The starting design is a helical minibinder of 82 residues, modelled against dihydroneopterin aldolase from Campylobacteraceae.

Starting design: GEEEERRRDEEQLALVVYYARQLRAAQRRNTEDPGLEGEVDAVVARIRALAEVATPANRMAVLMLLNRSRRHRRRMEARANQ

Target: MISVFIENLEFETIIGLLDFERIEKQKITVQAEFRAKEFVDYAKTCEFIQAKFDKKKFGTVESALEYFKTKFKKKFPTLEYFYMKISKVDIIPNAIVGAKIQKFY

Here is the predicted structure of the unmutated complex.
């Protein structure tokens, strides 16, 4: 079965719990992978991800990951595999940090 | 006391946010025009000065801005070296 992937979706968003983070956007990168029988339109999927980050203004990377896991299983009922990694690129000198989720259905 | 410390933290947070926005604007212009690195440097100098007096509550935010500036500089240097 073919996987559809997004490798380095980059945009600015409100994410994090520091007072500064609730006010000022920061750059993140998103990687994702989908294995499903439905057609996964990677362009529309990128737009959906960015739109939800803009609207939800997630407090944590972990809550964002759980949100998208749930949404994408509903959007693609035949989803067999979901992967997403969200990275904050400005937090640690000389490091990119974040969290990822992997789900086999 | 505690009220004065909170007031100082809030005032400094506002300044950090102001410089964050100035940095973003300068970096955007510098991305479009490599000759504008001086605008970025001017903002970074202000952020470095702020770092010397950053309160504990704002220290991480200031570090985030300095990290952002360093990553931008590396990107611009890479473009210049092909």
């Amino acid at each position: 079965m073919i996987s559809v992937f997004i490798e380095n979706l980059e945009f600015e968003t409100i994410i994090g719990l520091l007072d500064f983070e609730r006010i000022e956007k920061q750059k993140i990168t998103v990687q994702a992978e989908f294995r499903a029988k439905e057609f996964v339109d990677y362009a529309k999927t990128c737009e959906f991800i960015q739109a939800k980050f803009d609207k939800k203004k997630f407090g944590t990377v972990e809550s964002a990951l759980e949100y998208f896991k749930t949404k994408f299983k509903k959007k693609f009922p035949t989803l067999e595999y979901f992967y997403m990694k969200i990275s904050k690129v400005d937090i640690i000198p000389n490091a990119i940090v974040g969290a990822k989720i992997q789900k086999f259905y | 006391g505690e009220e004065e410390e909170r007031r100082r933290d809030e005032e400094q947070l506002a300044l950090v946010v102001y410089y964050a926005r100035q940095l973003r604007a300068a970096q955007r212009r510098n991305t479009e025009d490599p000759g504008l690195e001086g605008e970025v440097d001017a903002v970074v100098a202000r952020i470095r000065a702020l770092a010397e007096v950053a309160t504990p509550a704002n220290r991480m935010a200031v570090l985030m801005l300095l990290n952002r500036s360093r990553r931008h500089r590396r990107r611009m240097e890479a473009r210049a070296n092909q």

The binder sits on the target through helices 1 and 3. Helix 1 lies across the target's F20 and I23 and reaches its acidic E12 and E24. Helix 3 also meets F20, follows the target loop from V89 to P93, and passes near target K27. All structures and outcomes here are computed predictions, and none has been tested by experiment. Every edit is to the binder, and each step is compared with the best design so far, called the reference.

Step 1. Binder R24 forms salt bridges with target E12 and E24. Is R24F affinity-enhancing, affinity-reducing or neutral?

Prediction: Affinity-reducing. The variant cannot be placed on the target with confidence. An aromatic ring has no charge to offer the two glutamates, which probably explains the loss. The starting design remains the reference.

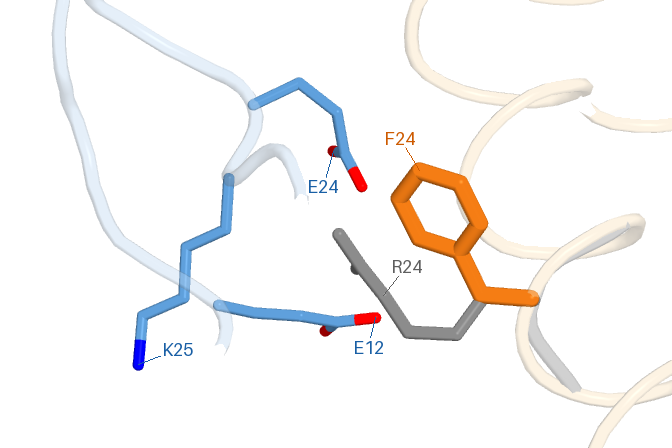
R24F, laid onto the reference pose, with the old side chain in gray, the new one in orange and target E12, E24 and K25 in blue. The close-ups each come from a single predicted structure, whose polar contacts are dashed; the description keeps to bonds found in a majority of the models.

Step 2. Binder V16 rests against target F20, while binder L63 has no consistent partner. If the reference acquires V16L and L63Q, which way does binding move?

Prediction: Upward, most likely. L16 keeps the contact with F20, and Q63 grazes target D90, I91 and P93. Leucine may cover the ring more fully, and glutamine may suit the partly polar loop, but their contributions cannot be separated. Both edits are carried forward.

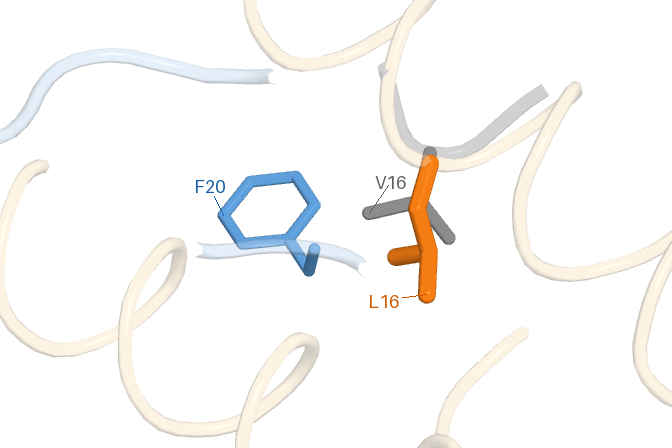
V16L beside target F20.

Step 3. Binder R46, on helix 2, makes no lasting contact with the target. Does the R46K variant bind more tightly or more loosely than the reference?

Prediction: More tightly. K46 also stays clear of the target, although binder M64 gains a contact with target D90. The contacts do not explain how this distant edit helps. R46K joins the reference.

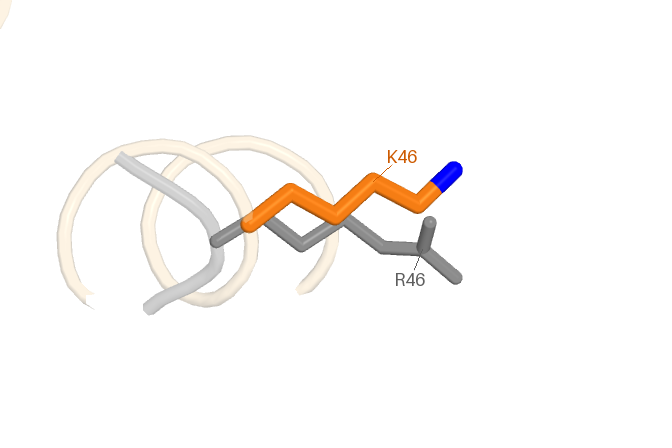
R46K, with no target residue near enough to draw.

Step 4. Binder R21 pairs with the charge of target E24, and binder A61 sits against target F20. Would R21G with A61G hurt the binder's grip?

Prediction: Yes, it is expected to weaken binding. G21 has no steady partner, and G61 only brushes F20. Binder R68 picks up a salt bridge to E24, while binder V17 and M64 lose touch with target E24 and D90, respectively. Glycine removes side-chain contacts and tends to loosen helices, so either edit could be responsible. Neither is kept.

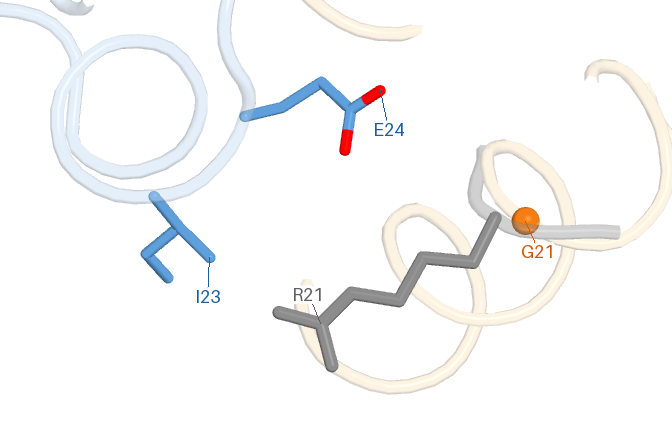
R21G near target I23 and E24.

Step 5. The methyl group of binder A61, on helix 3, touches target F20. In what direction, if any, would A61L move binding?

Prediction: Sharply downward. L61 still meets F20, but the surrounding contacts shift. Binder M60 gains target F20 and I91, and binder R21 hydrogen-bonds to the backbone of target I23. Meanwhile, binder L13, L16 and V17 lose target D19, F20 and E24, respectively. Leucine seems too bulky here, disturbing the fit of helix 1. Alanine stays.

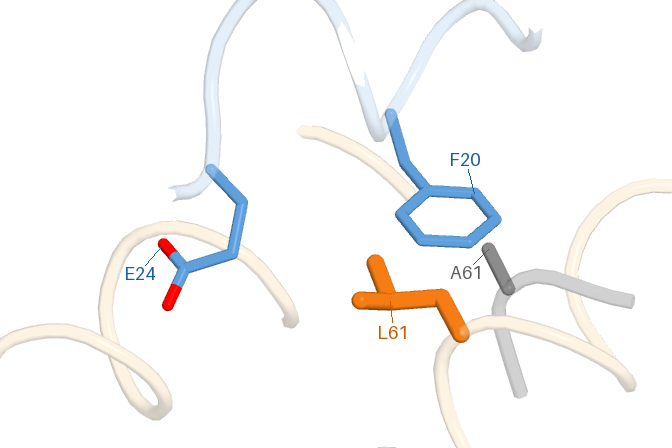
A61L with target F20 and E24.

Step 6. Binder R24, on helix 1, bridges target E12 and E24. How would you classify R24L: affinity-enhancing, affinity-reducing or neutral?

Prediction: Strongly affinity-reducing. No reliable bound arrangement emerges. With both an aromatic and an aliphatic replacement faring worse, the likely requirement is a positive charge that reaches the glutamates. Arginine is retained.

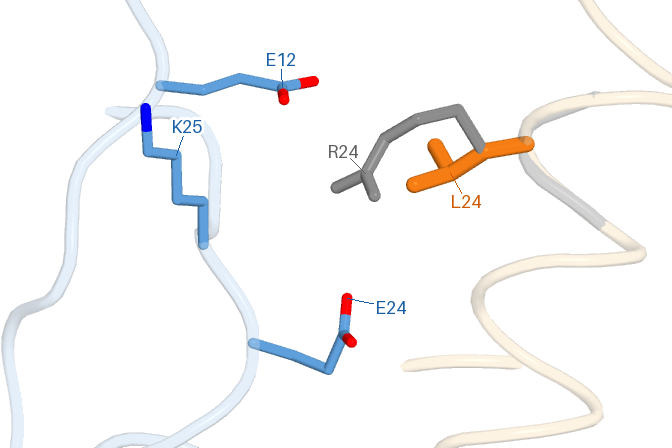
R24L, laid onto the reference pose, with target E12, E24 and K25.

Step 7. Binder N67 hydrogen-bonds to the backbone of target D90 and I91 and lies against D90 and P93. Supposing the reference takes on N67D, where does binding go?

Prediction: Most likely far downward. The variant's position on the target becomes uncertain. Aspartate has nearly the shape of asparagine, but it cannot donate hydrogen bonds through its side chain and brings a negative charge next to D90. Both differences plausibly matter, and the edit is dropped.

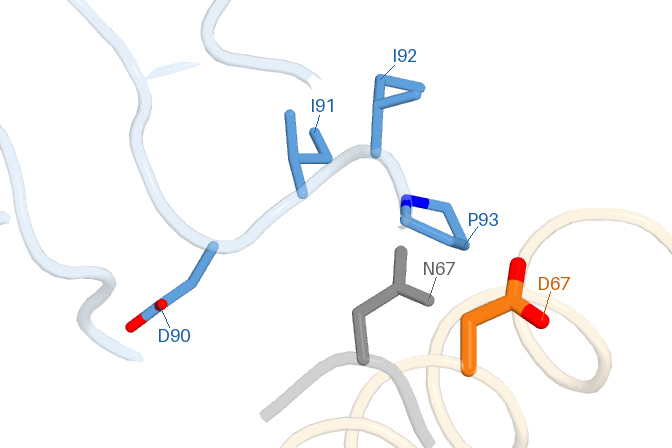
N67D at the target loop of D90, I91, I92 and P93.

Step 8. Binder D9, on helix 1, has no regular target contact, and binder Q63 lightly touches target P93. With D9T and Q63R, is binding tighter or looser than in the reference?

Prediction: Looser. Neither new side chain engages the target steadily. Binder R71 leaves target K27 and hydrogen-bonds to the backbone of target V89 and A95. However, binder R68 loses its bond to the backbone of target K25, and binder V17 loses target E24. These mixed changes single out neither edit, and both are set aside.

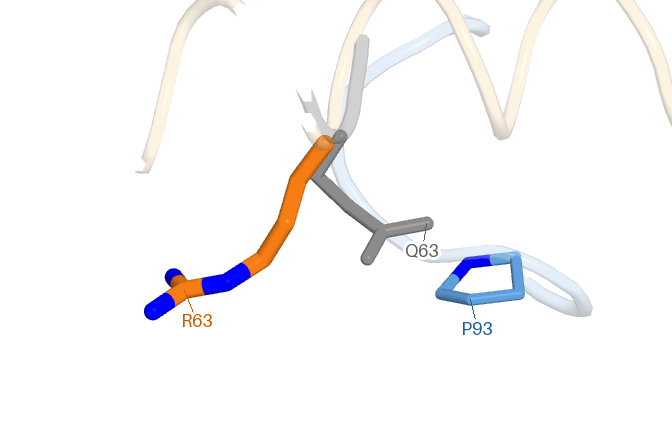
Q63R near target P93.

Step 9. Binder R21 has its salt bridge to target E24, while binder R71 leans on target V89, close to the like charge of target K27. Would R21K with R71Y hurt the binder's hold?

Prediction: Yes, modelled binding weakens greatly. K21 loses the bridge, and Y71 only skims K27. As in step 4, binder R68 pairs with E24, while binder V17 and M64 lose target E24 and D90. Lysine may lack the reach of arginine, and tyrosine may fit the loop poorly, but the cost cannot be divided between them. The reference stands.

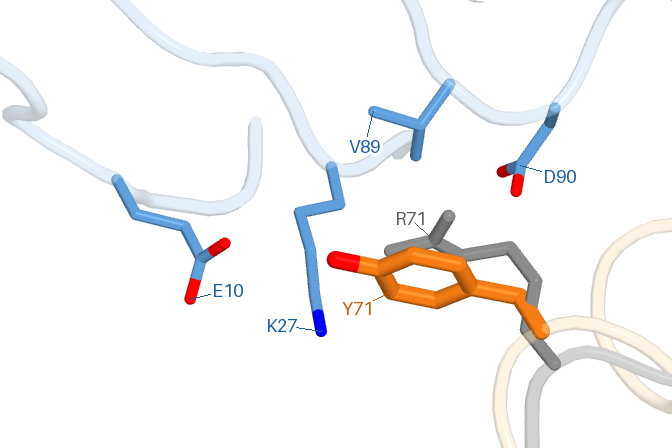
R71Y among target E10, K27, V89 and D90.

Step 10. Binder L13, on helix 1, nestles against target D19, F20 and I23. Which way, if at all, would L13M shift binding?

Prediction: Steeply downward. M13 keeps D19 and F20 but loses I23. Binder V17 and M64 again lose target E24 and D90, although binder R71 leaves target K27 and bonds to the backbone of target V89. Branched leucine probably fills this patch better than slender, flexible methionine, and it stays.

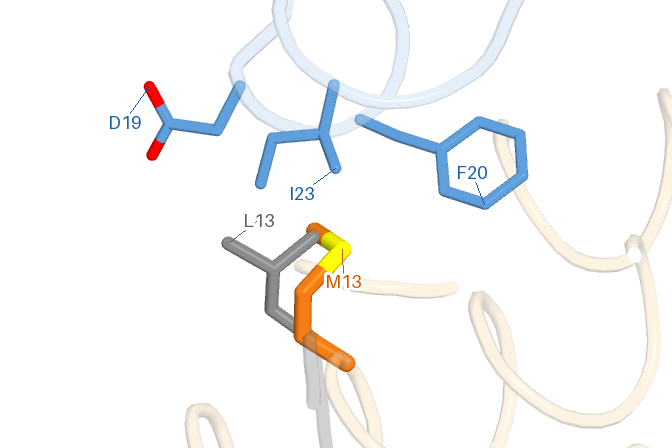
L13M with target D19, F20 and I23.

Step 11. Binder R75, on helix 3, lies near target K27, which is also positive. Does R75E count as affinity-enhancing, affinity-reducing or neutral?

Prediction: Affinity-enhancing. E75 forms a salt bridge with K27. Turning repulsion into attraction appears to outweigh the losses at target D90, which gives up its contact with binder M64 and its salt bridge with binder R68. R75E is carried forward.

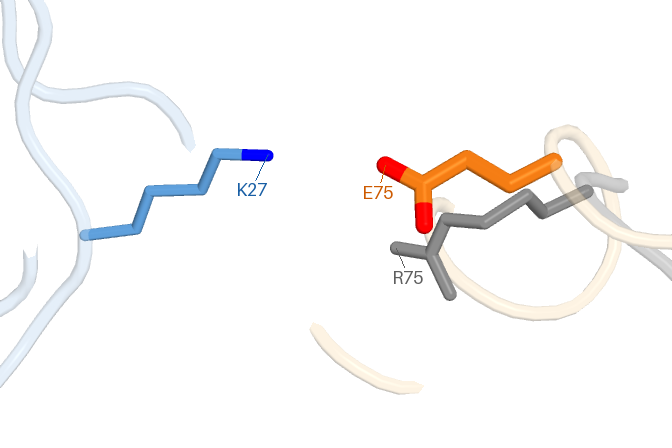
R75E beside target K27.

Step 12. Binder L65 touches target F20, and binder N67 bonds to the backbone of target D90 and I91 while resting on P93. If L65S and N67S enter the reference together, which way does binding move?

Prediction: A long way downward, most likely. The variant has no dependable placement on the target. Serine offers less hydrophobic surface than leucine and less reach than asparagine, so either helix 3 edit could account for the result. Both are discarded.

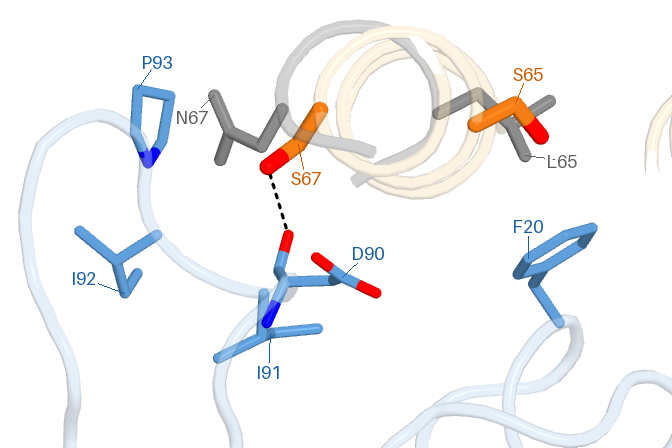
L65S and N67S with target F20, D90, I91, I92 and P93.

Step 13. Binder A14 and Q22, both on helix 1, have no settled contact with the target. Does a variant with A14P and Q22E bind more tightly or more loosely?

Prediction: More loosely. Neither new residue finds a target partner, and binder R24 gains a hydrogen bond to the backbone of target K25, so the contacts leave the decline unexplained. Proline might distort the helix, or glutamate might be unwelcome near an acidic surface. Neither edit is adopted.

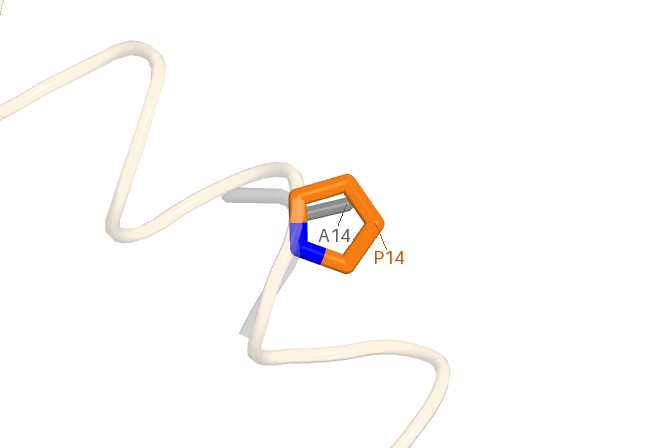
A14P, with no target residue close enough to show.

Step 14. Binder R71 now forms a salt bridge with target D90 and lies against target V89 and the positively charged K27. Would R71E hurt the binder's grip?

Prediction: Yes, binding is expected to weaken severely. The complex can no longer be modelled with confidence. Glutamate might suit K27, but it would repel D90, which probably explains why this charge reversal fares so differently from R75E. Arginine remains.

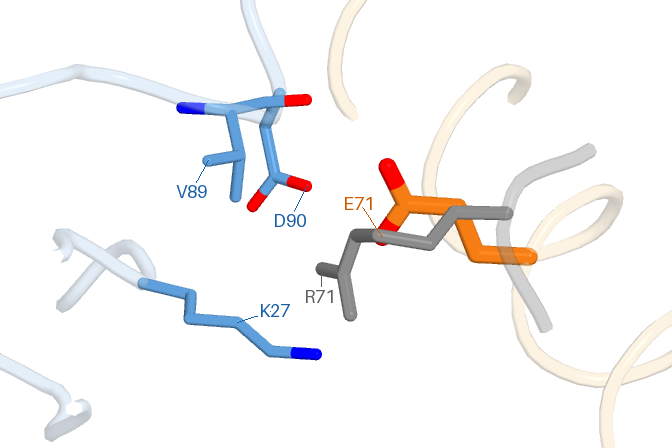
R71E with target K27, V89 and D90.

Step 15. Binder N67 still holds the backbone of target D90 and I91 and touches P93. In what direction, if any, would N67S alone move binding?

Prediction: Far downward. S67 touches and hydrogen-bonds to D90, but the backbone bonds and the P93 contact disappear, and binder R71 loses target V89. Serine seems too short to stand in for the amide. N67S is thus enough for a large predicted loss without L65S, whose own effect remains unknown. Asparagine is kept.

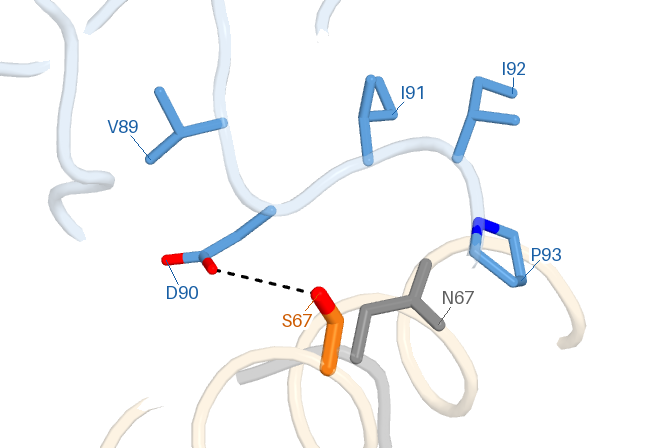
N67S with target V89, D90, I91, I92 and P93.

Step 16. Binder M64, on helix 3, lies among target F20, E21, Q26 and I91. Is M64I best classed as affinity-enhancing, affinity-reducing or neutral?

Prediction: About neutral. I64 retains F20, E21 and I91 but not Q26. This suggests that hydrophobic bulk between F20 and I91 matters more than reaching the glutamine. The reference keeps methionine.

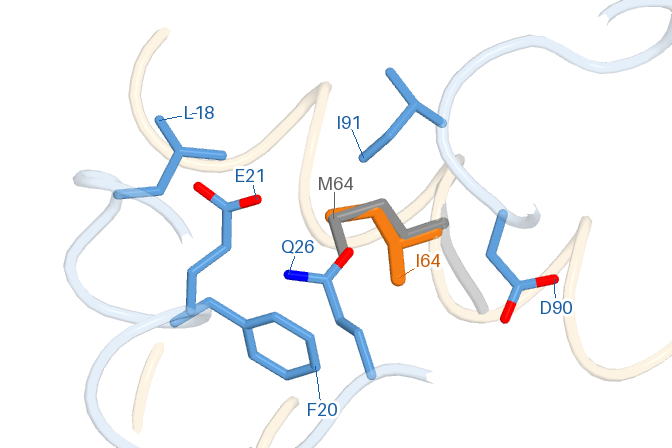
M64I among target L18, F20, E21, Q26, D90 and I91.

The best design overall carries V16L, R46K, L63Q and R75E. It is predicted to bind far better than the starting design, and its interface is modelled with confidence.

Final design: GEEEERRRDEEQLALLVYYARQLRAAQRRNTEDPGLEGEVDAVVAKIRALAEVATPANRMAVQMLLNRSRRHRREMEARANQ

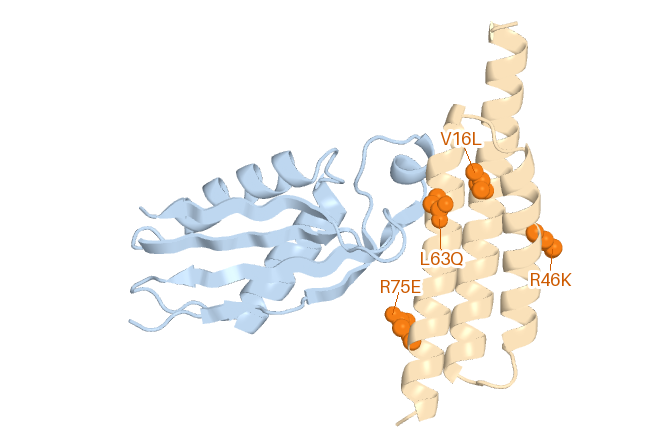
The whole final complex, with the target in pale blue, the binder in pale orange and the side chains that differ from the start as orange spheres.

The predictions favor a binder that fits hydrophobic side chains closely around target F20 and I23. Binder L13, L16, V17 and A20 provide these from helix 1, and A61, M64 and L65 meet F20 from helix 3. Shape matters: position 13 prefers leucine to methionine and position 61 prefers alanine to leucine, whereas position 64 accepts methionine or isoleucine.

Around that patch, the predictions favor matched polar partners. These are arginine at binder position 24 for target E12 and E24, asparagine at 67 for the backbone of target D90 and I91, arginine at 71 for target D90, and glutamate at 75 for target K27. Arginine at binder position 21 also looks useful against target E24, though it is only ever changed alongside another edit. The predictions argue against hydrophobic residues at binder position 24, acidic ones at 67 or 71, serine at 67 and added bulk at 61, and more tentatively against glycine or proline within the contacting helices.